Sequence changes in a minibinder designed against a Mucilaginibacter outer membrane protein

The target was an outer membrane protein beta-barrel domain-containing protein from Mucilaginibacter.

Target sequence: MKKLIIIMLAMAGLHANAQTARTSVSAGFELGLPSQSAYKTGVGAALKAETRISGPVAISVTGGISSFGQKVLPTQNAVDLPAVKFIPLKAGARYYSGNFFLEGEAGAAIKTNYDKNTLFAFSIGPGFFIPFDESKQGIEFGIRYENWGNQVKQTGIRIAYRIGW

Starting binder sequence: DIREYIKDLKEIEILIREYVKENLKEKNDPEIREEIEELLDEIEEILDEMEEAADEMDENGDDEEYFMEILHLKQMFYYYRYLIIKKLNQ

In silico complex, binder last:
Amino acid sequence: MKKLIIIMLAMAGLHANAQTARTSVSAGFELGLPSQSAYKTGVGAALKAETRISGPVAISVTGGISSFGQKVLPTQNAVDLPAVKFIPLKAGARYYSGNFFLEGEAGAAIKTNYDKNTLFAFSIGPGFFIPFDESKQGIEFGIRYENWGNQVKQTGIRIAYRIGW
Amino acid sequence: DIREYIKDLKEIEILIREYVKENLKEKNDPEIREEIEELLDEIEEILDEMEEAADEMDENGDDEEYFMEILHLKQMFYYYRYLIIKKLNQ
């Protein structure tokens, strides 16, 4: 089984390597669409660096900032609470098929206000890269499920400028 | 555990009250004193509401609505703590 998996990844990597850079960095904006009714849409920004390690497989690191406004809930004392803020720091892996990829990430989300603590973070979702002509630069788009210690559960949307070499 | 968590916040409330007691002796401003007592009253109400939500979870079973309610009450608790510290330092 291990040998078959390695062969399959190698063959896919030969086809995928022709289309994307080995190493890239990207910076972009993030929208968080929370599933919990208590939150407003989150906004943020993130930096990502990635490098291919074997065929279609790349590893990545991501760091960013995120802010979620809070709604006034009927069961609260009708108090307008300041936005809750996080610093997500994640490592992950991507599997490419051409310019499309599937990414999984794990790491931490550092809650920087209120009960300040560090939450376990994980995400999974697809994305794609749109190159500018034949350059290794372009726009990356991704959509993912993201969970931070079950305190934030969201659909994350990323639009980023990507530079590769 | 939610009950242990509420217990920890009650211990923090005790520390807040001790901090207020020590620092109000130095300020002796009736207006600031009244504002802080109102914030302390709000903290007690928040803790009572958290106890009620925990009681509902025990009687009716766990529900994400109760977890989110408790999370927001916790955020209100820490926001009011911040306000108390801010008023004591102005």
């Amino acid at each position: 089984m291990k040998k078959l998996i390695i062969i399959m990844l190698a063959m896919a990597g030969l086809h995928a390597n022709a289309q994307t850079a080995r190493t890239s960095v990207s910076a972009g904006f993030e929208l968080g669409l929370p599933s919990q009714s208590a939150y407003k849409t989150g906004v943020g920004a993130a930096l990502k660096a990635e490098t291919r390690i074997s065929g279609p497989v790349a590893i990545s690191v991501t760091g960013g900032i995120s802010s979620f406004g809070q709604k006034v809930l009927p069961t609260q004392n009708a108090v307008d609470l300041p936005a809750v803020k996080f610093i997500p720091l994640k490592a992950g892996a991507r599997y490419y098929s051409g310019n499309f990829f599937l990414e999984g990430e794990a790491g931490a989300a550092i809650k920087t206000n209120y009960d300040k603590n560090t939450l376990f973070a994980f995400s999974i979702g697809p994305g794609f890269f749109i190159p500018f002509d034949e350059s290794k630069q372009g726009i990356e788009f991704g959509i993912r499920y993201e969970n931070w210690g079950n305190q934030v559960k969201q659909t994350g949307i990323r639009i980023a400028y990507r530079i590769g070499w | 555990d939610i009950r242990e968590y509420i217990k920890d916040l009650k211990e923090i409330e005790i520390l807040i009250r001790e901090y207020v007691k020590e620092n109000l002796k130095e300020k002796n401003d009736p207006e600031i004193r009244e504002e802080i007592e109102e914030l302390l009253d709000e903290i007690e109400e928040i803790l009572d509401e958290m106890e009620e939500a925990a009681d509902e979870m025990d009687e009716n079973g766990d529900d994400e609505e109760y977890f989110m309610e408790i999370l927001h009450l916790k955020q209100m608790f820490y926001y009011y703590r911040y306000l108390i510290i801010k008023k004591l330092n102005q």

All structures and changes in binding described here were computed, and none was measured.

The first variant was F67Y+M68P+H72L, in helix 3 of the binder. F67 had no persistent target contact, M68 lay against target Q36 and Y39, and H72 against target L73. The variant outperformed the start in silico and became the best design so far. P68 met target S37 and A38, L72 nestled among target A38, Q70, K71 and L73, and binder L71 gained target Y39, while Y67 made no lasting contact. Leucine may have suited the nonpolar parts of these loops, although no change was isolated.

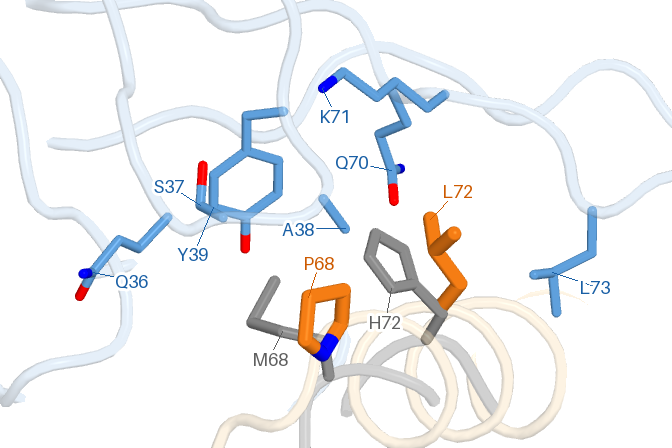
H72L and M68P near target S37, A38, Q70, K71 and L73, with old side chains in gray, new ones in orange and target residues in blue. The close-ups each come from a single predicted structure, whose polar contacts are dashed; the discussion ignores those that don't recur across predictions.

M76A shortened a helix 3 side chain that touched target Q76 and L81. Predicted binding was essentially unchanged, and methionine was retained. Alanine still reached target L81, suggesting that the extra length contributed little here.

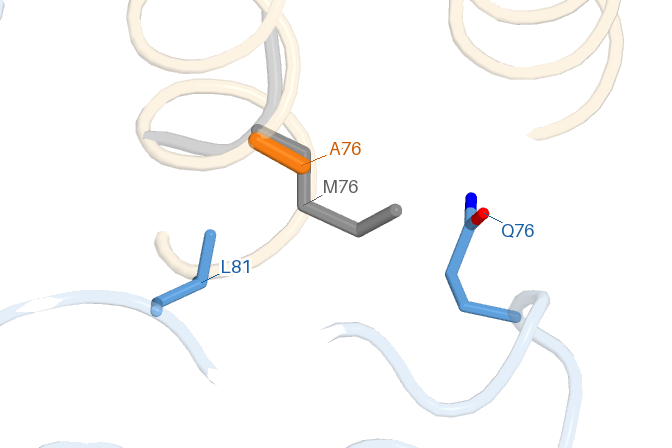
M76A with target Q76 and L81.

Y66H+P68W+Q75F altered three helix 3 positions. Y66 rested on target N150 and Q151, and P68 on target S37 and A38. Q75 hydrogen-bonded to target Y39 and K111 and contacted target Q70 and Y114. The calculation strongly disfavored the variant, which was dropped. No reliable binding arrangement emerged. Phenylalanine cannot supply the hydrogen bonds of glutamine, but the other changes may also have contributed.

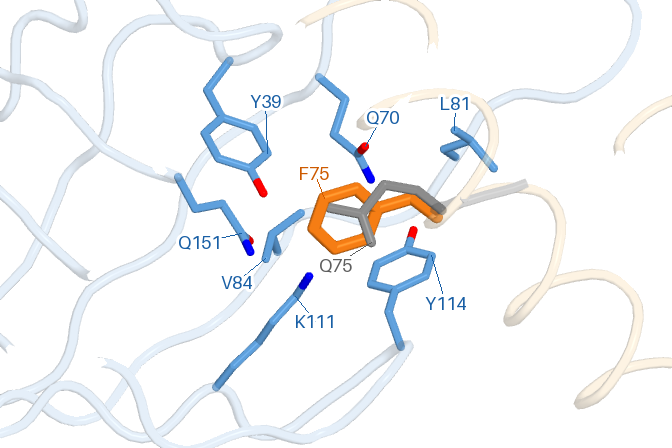
Q75F overlaid on the earlier design's pose, near target Y39, Q70, K111 and Y114.

Q75H alone placed an imidazole ring at the same hydrogen-bonding position. It underperformed by a wide margin in silico and was set aside. The model could not place this binder with confidence, so no contacts explained why a side chain still capable of hydrogen bonding fared so poorly.

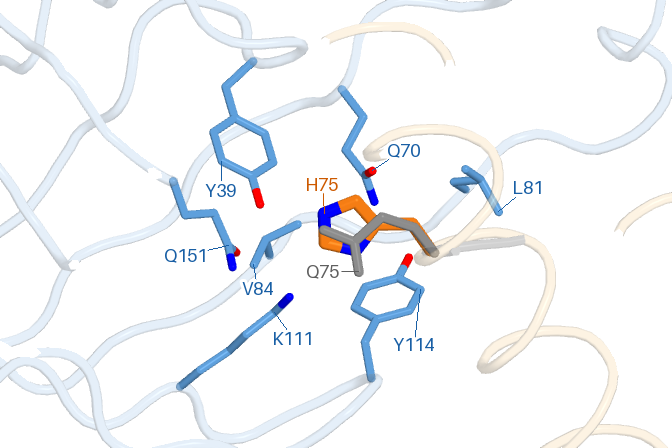
Q75H overlaid on the earlier design's pose, near target Y39, Q70, K111 and Y114.

N28L changed a binder loop residue with no regular target contact. The calculation showed no real preference, and asparagine stayed. Leucine likewise remained clear of the target, which probably accounted for the indifference.

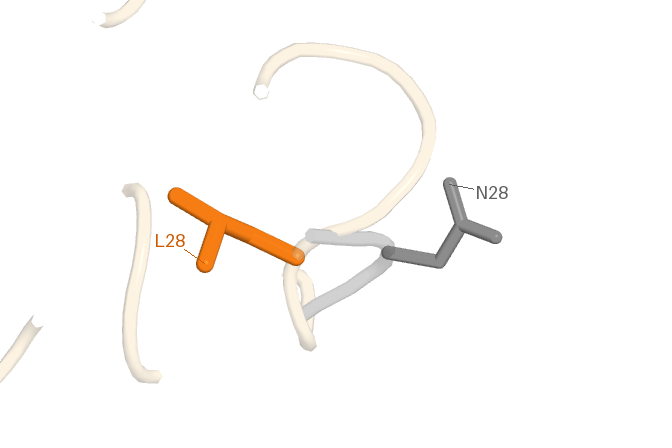
N28L, with no target residue near enough to be drawn.

In L73E+Y79H+R81L, all in helix 3, binder L73 had touched target L73, Y79 had covered target V79, L81 and P82, and R81 had grazed target Y114. The variant was expected to reduce affinity and was not kept. E73 still met target L73, H79 exchanged target V79 for Y114, and L81 made no stable contact. A charge and a smaller, more polar ring were plausibly poorer partners for these hydrophobic loop residues.

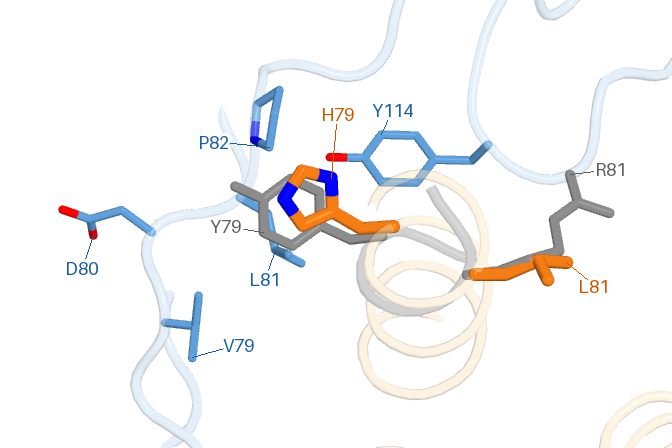
Y79H and R81L near target V79, L81, P82 and Y114.

Y80E replaced a helix 3 tyrosine that only brushed target V79. It was predicted to destabilize the complex severely and was discarded. Glutamate made no sustained contact, and the binder shifted on the target. Loss of so marginal a contact did not readily explain the size of the effect.

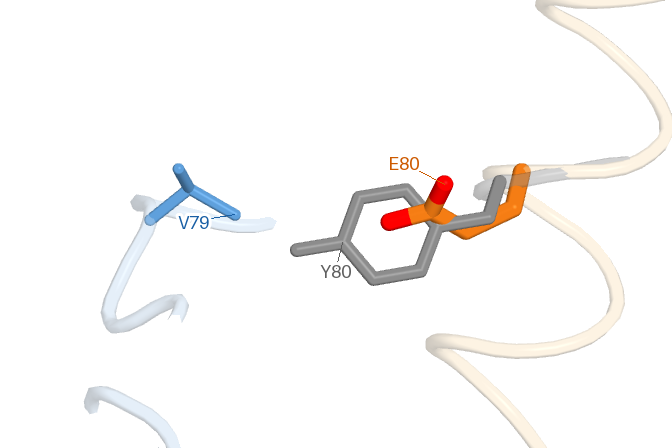
Y80E beside target V79.

Y66E+K74Q+Y80F changed the binder tyrosine next to target N150 and Q151, the lysine forming a salt bridge with target D115, and the tyrosine at the edge of target V79. The variant was heavily disfavored by the calculation and abandoned. Its position on the target was uncertain. Neutral glutamine could not preserve the salt bridge, though either tyrosine change might have mattered as much.

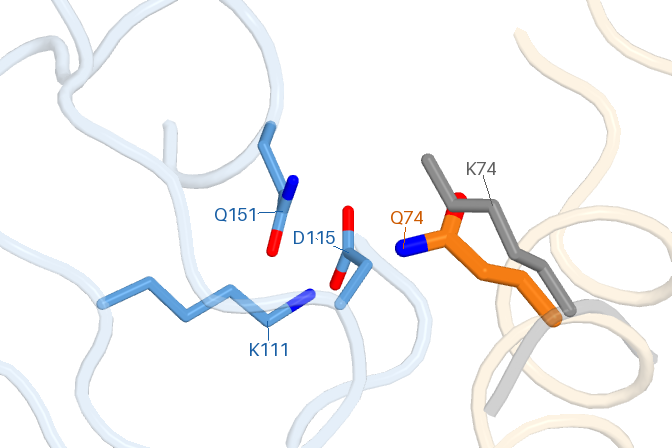
K74Q overlaid on the earlier design's pose, near target K111, D115 and Q151.

L47I+D62A+Q75H combined changes at two residues without steady target contacts, in helices 2 and 3, with replacement of the glutamine bonded to target Y39 and K111. This variant was expected to enhance affinity and became the best design so far. H75 lay against target Y39, Q70 and Y114 and hydrogen-bonded to target Q70, K111 and D115, while binder M76 gained target V79. Histidine can both donate and accept hydrogen bonds, which may have suited this aromatic and polar site. Given the result for Q75H alone, however, the gain apparently depended on I47, A62 or both, although neither engaged the target.

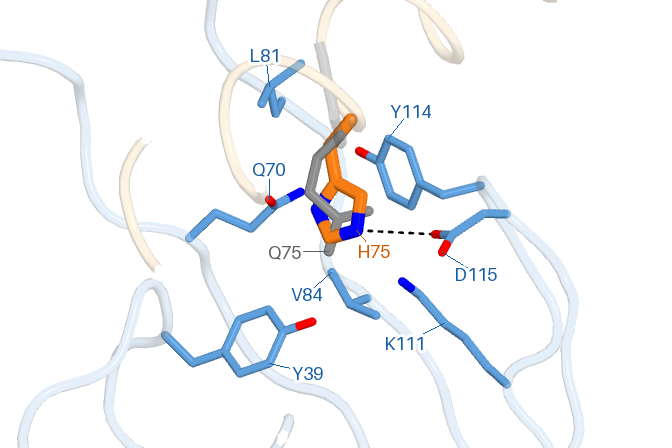
Q75H among target Y39, Q70, K111, Y114 and D115.

L72I+L73W+Y78E involved the binder leucine set among target A38, Q70, K71 and L73, the adjacent leucine facing target L73, and the tyrosine lying on target Y114 and D115. A large loss of affinity was predicted, and the changes were not adopted. No dependable pose was obtained. Glutamate near target D115 could have been repelled, and the reshaped side chains at 72 and 73 may have fitted poorly.

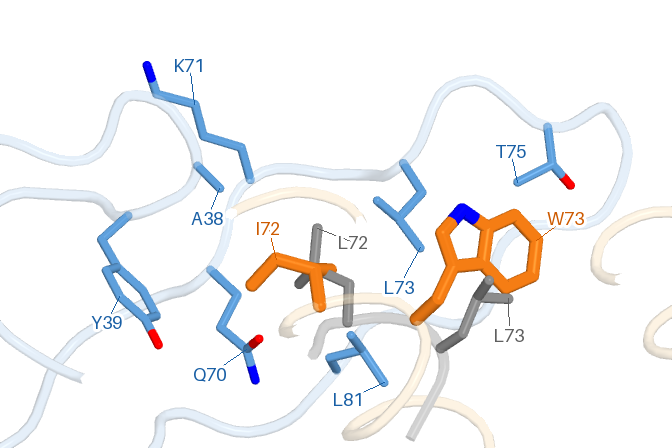
L72I and L73W near target A38, Q70, K71 and L73.

E11R+E51F+Y78N spanned three binder helices. E11 had no persistent target contact, E51 sat near the like charge of target D115, and Y78 touched target Y114 and D115. In silico, the variant fell far short of the best design so far and was dropped. The binding mode was unresolved. Any relief of repulsion at 51 may have been outweighed by loss of the ring at 78.

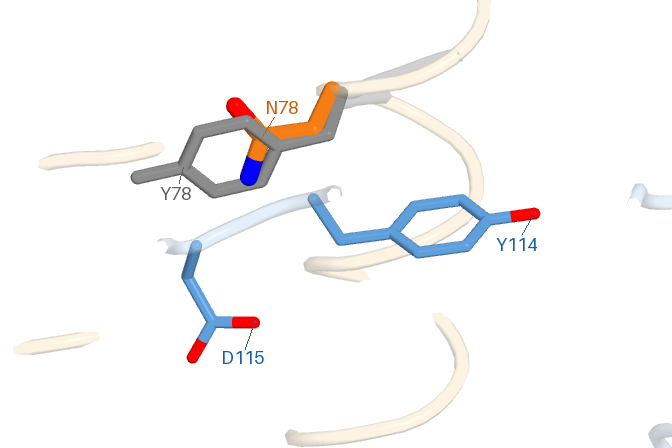
Y78N overlaid on the earlier design's pose, with target Y114 and D115.

In P30E+E69Y+L71I, P30 of helix 2 lay away from the target, whereas in helix 3 E69 contacted target L73 and L71 contacted target Y39 and Q151. The calculation disfavored the combination strongly, and it was set aside. Without a credible pose the cause remained open, though branching close to the backbone might have kept isoleucine from filling the space of leucine.

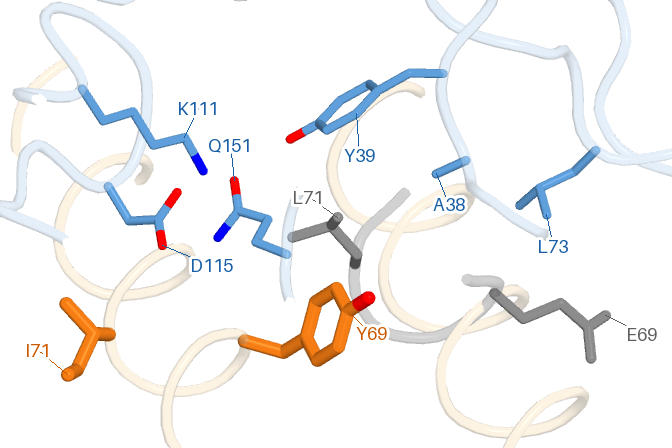
E69Y and L71I overlaid on the earlier design's pose, near target Y39, L73 and Q151.

Y67H+Y78R+Y80L replaced three helix 3 tyrosines. Y67 by now touched target Q151, Y78 lay on target Y114 and D115, and Y80 skimmed target V79. Marked destabilization of the complex was predicted, and all three tyrosines were retained. The binder could not be positioned reliably. Arginine might in principle have paired with target D115, but any such benefit did not compensate for the combined changes.

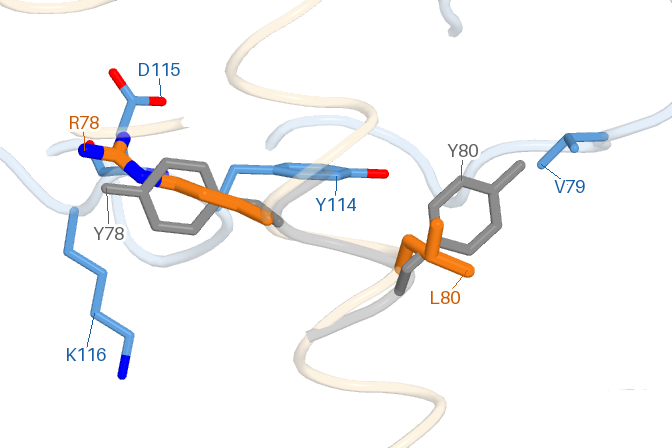
Y78R and Y80L overlaid on the earlier design's pose, near target V79, Y114 and D115.

P68S exchanged the binder proline beside target S37 and A38 for a small polar residue. It performed about equally in silico, so proline remained. Serine kept the contact with target A38, suggesting that the proline ring was not essential.

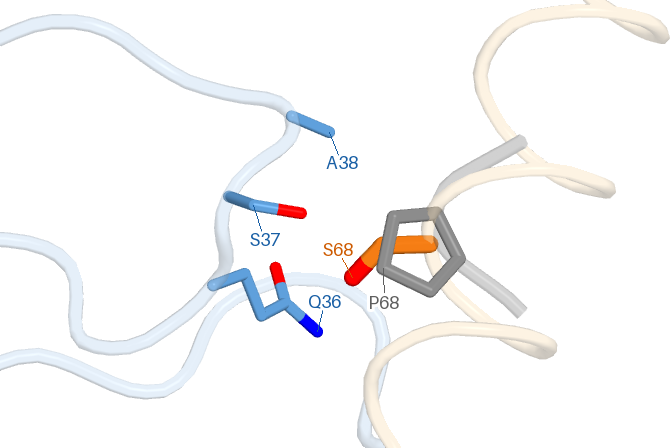
P68S with target Q36, S37 and A38.

E69Y was then tested alone, at the binder glutamate adjoining target L73. It was expected to reduce affinity and was not carried forward. Tyrosine touched the same leucine, while binder M76 moved from target V79 to Q76. The ring added no new partner and may have disturbed the fit of this loop.

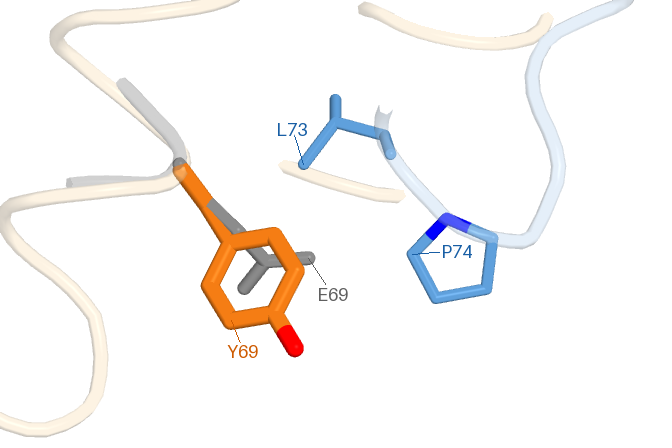
E69Y with target L73 and P74.

M76A was revisited in the current background, where the methionine contacted target L73, V79 and L81. The calculation favored it, making it the best design so far. Alanine kept only target L81, but helix 1 gained contacts: K10 met target T75, and E13 touched target L73 and hydrogen-bonded to target T75. Binder K74 lost its close packing with target D115, H75 its hydrogen bond to that residue, and Y79 its contact with target V79. The smaller side chain may have let the loop settle against helix 1, a benefit not seen before L47I+D62A+Q75H.

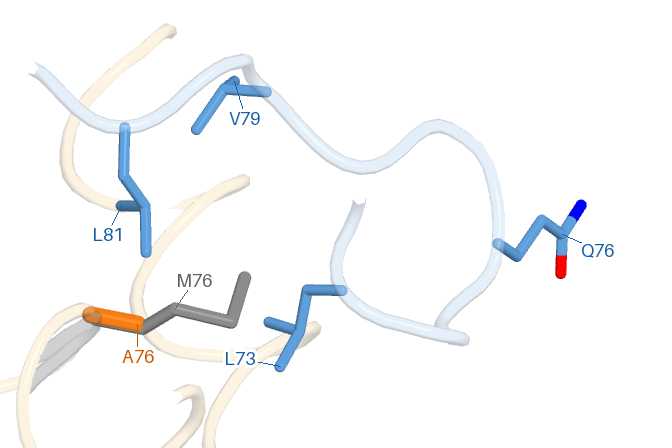
M76A with target L73, Q76, V79 and L81.

Y80F removed just the hydroxyl from the binder tyrosine bordering target V79. The variant underperformed greatly in silico and was discarded. F80 had no stable target contact, and binder E13 lost target L73 and T75. Binder K10 traded packing for a hydrogen bond with target T75, while binder E69 and K74 regained packing with target L73 and D115, respectively. The hydroxyl may have helped indirectly, but the contacts did not show how.

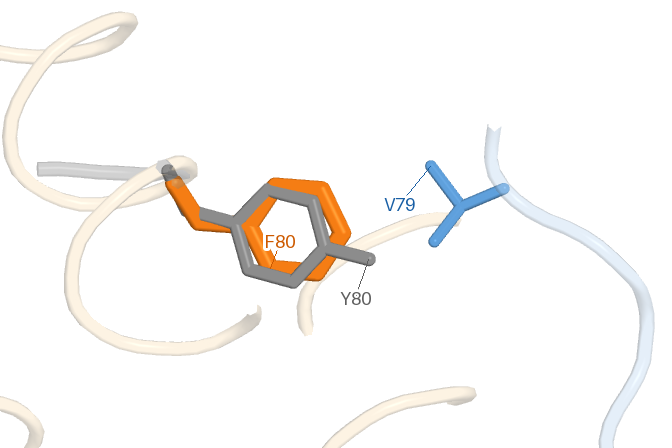
Y80F beside target V79.

A76H+Y78V+Y80A changed the binder alanine on target L81, the tyrosine on target Y114 and D115, and the tyrosine near target V79. It was predicted to destabilize the complex and was not kept. H76 reached target L73 as well as L81, V78 retained only target Y114, and A80 made no lasting contact. Binder K74 regained packing with target D115, but binder E13 and I14 lost their hold on the loop around target T75. Renewed bulk at 76 may have displaced that loop, although the loss was smaller than for Y80F alone, so the effects were evidently not additive.

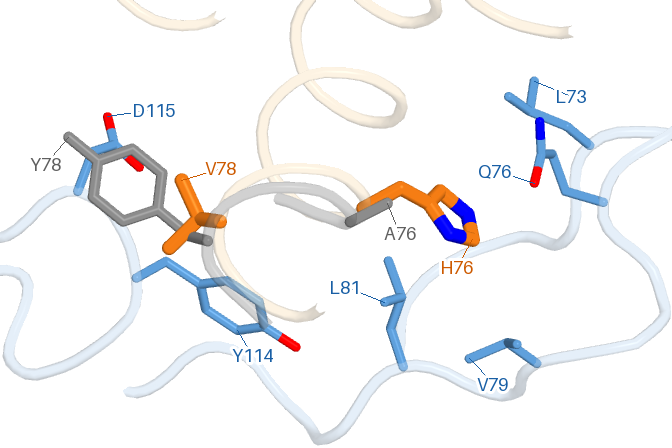
A76H and Y78V near target L73, L81, Y114 and D115.

The best design overall carried L47I+D62A+F67Y+M68P+H72L+Q75H+M76A. It far outperformed the start in silico, and its interface was predicted with confidence.

Final binder sequence: DIREYIKDLKEIEILIREYVKENLKEKNDPEIREEIEELLDEIEEIIDEMEEAADEMDENGADEEYYPEILLLKHAFYYYRYLIIKKLNQ

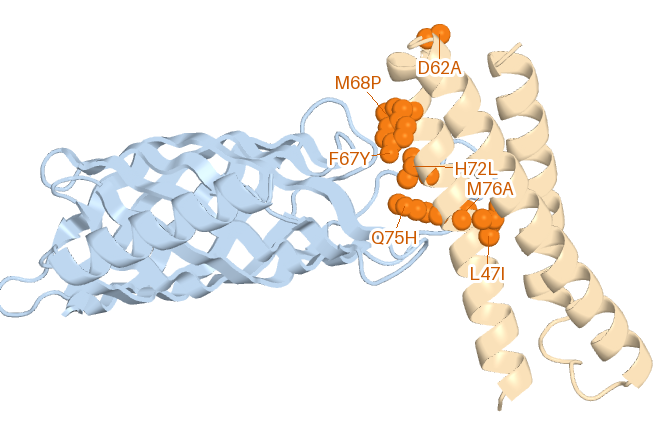
The final complex, with the target in pale blue, the binder in pale orange and side chains that differ from the start as orange spheres.

For this target, the predictions favored a binder whose helix 3 presented aliphatic L71, L72 and L73 to the loops around target Y39 and L73, and aromatic Y78 and Y79 to target Y114, L81 and P82. Binder E64 and K74 supplied complementary charges to target K153 and D115, and Y67 hydrogen-bonded to target Q151. Position 75 suited a hydrogen-bonding residue facing target K111, with histidine favored only alongside L47I+D62A. In that background, alanine at 76 was preferred, and K10, E13, I14 and R17 of helix 1 engaged the loop around target T75. Position 68 accepted proline or serine. The calculations argued against tyrosine at 69 and against replacing Y80, despite its marginal contact. Variants that altered Y66, Y78, Y79, K74 or the interface leucines were also disfavored, although those changes were tested only in combination.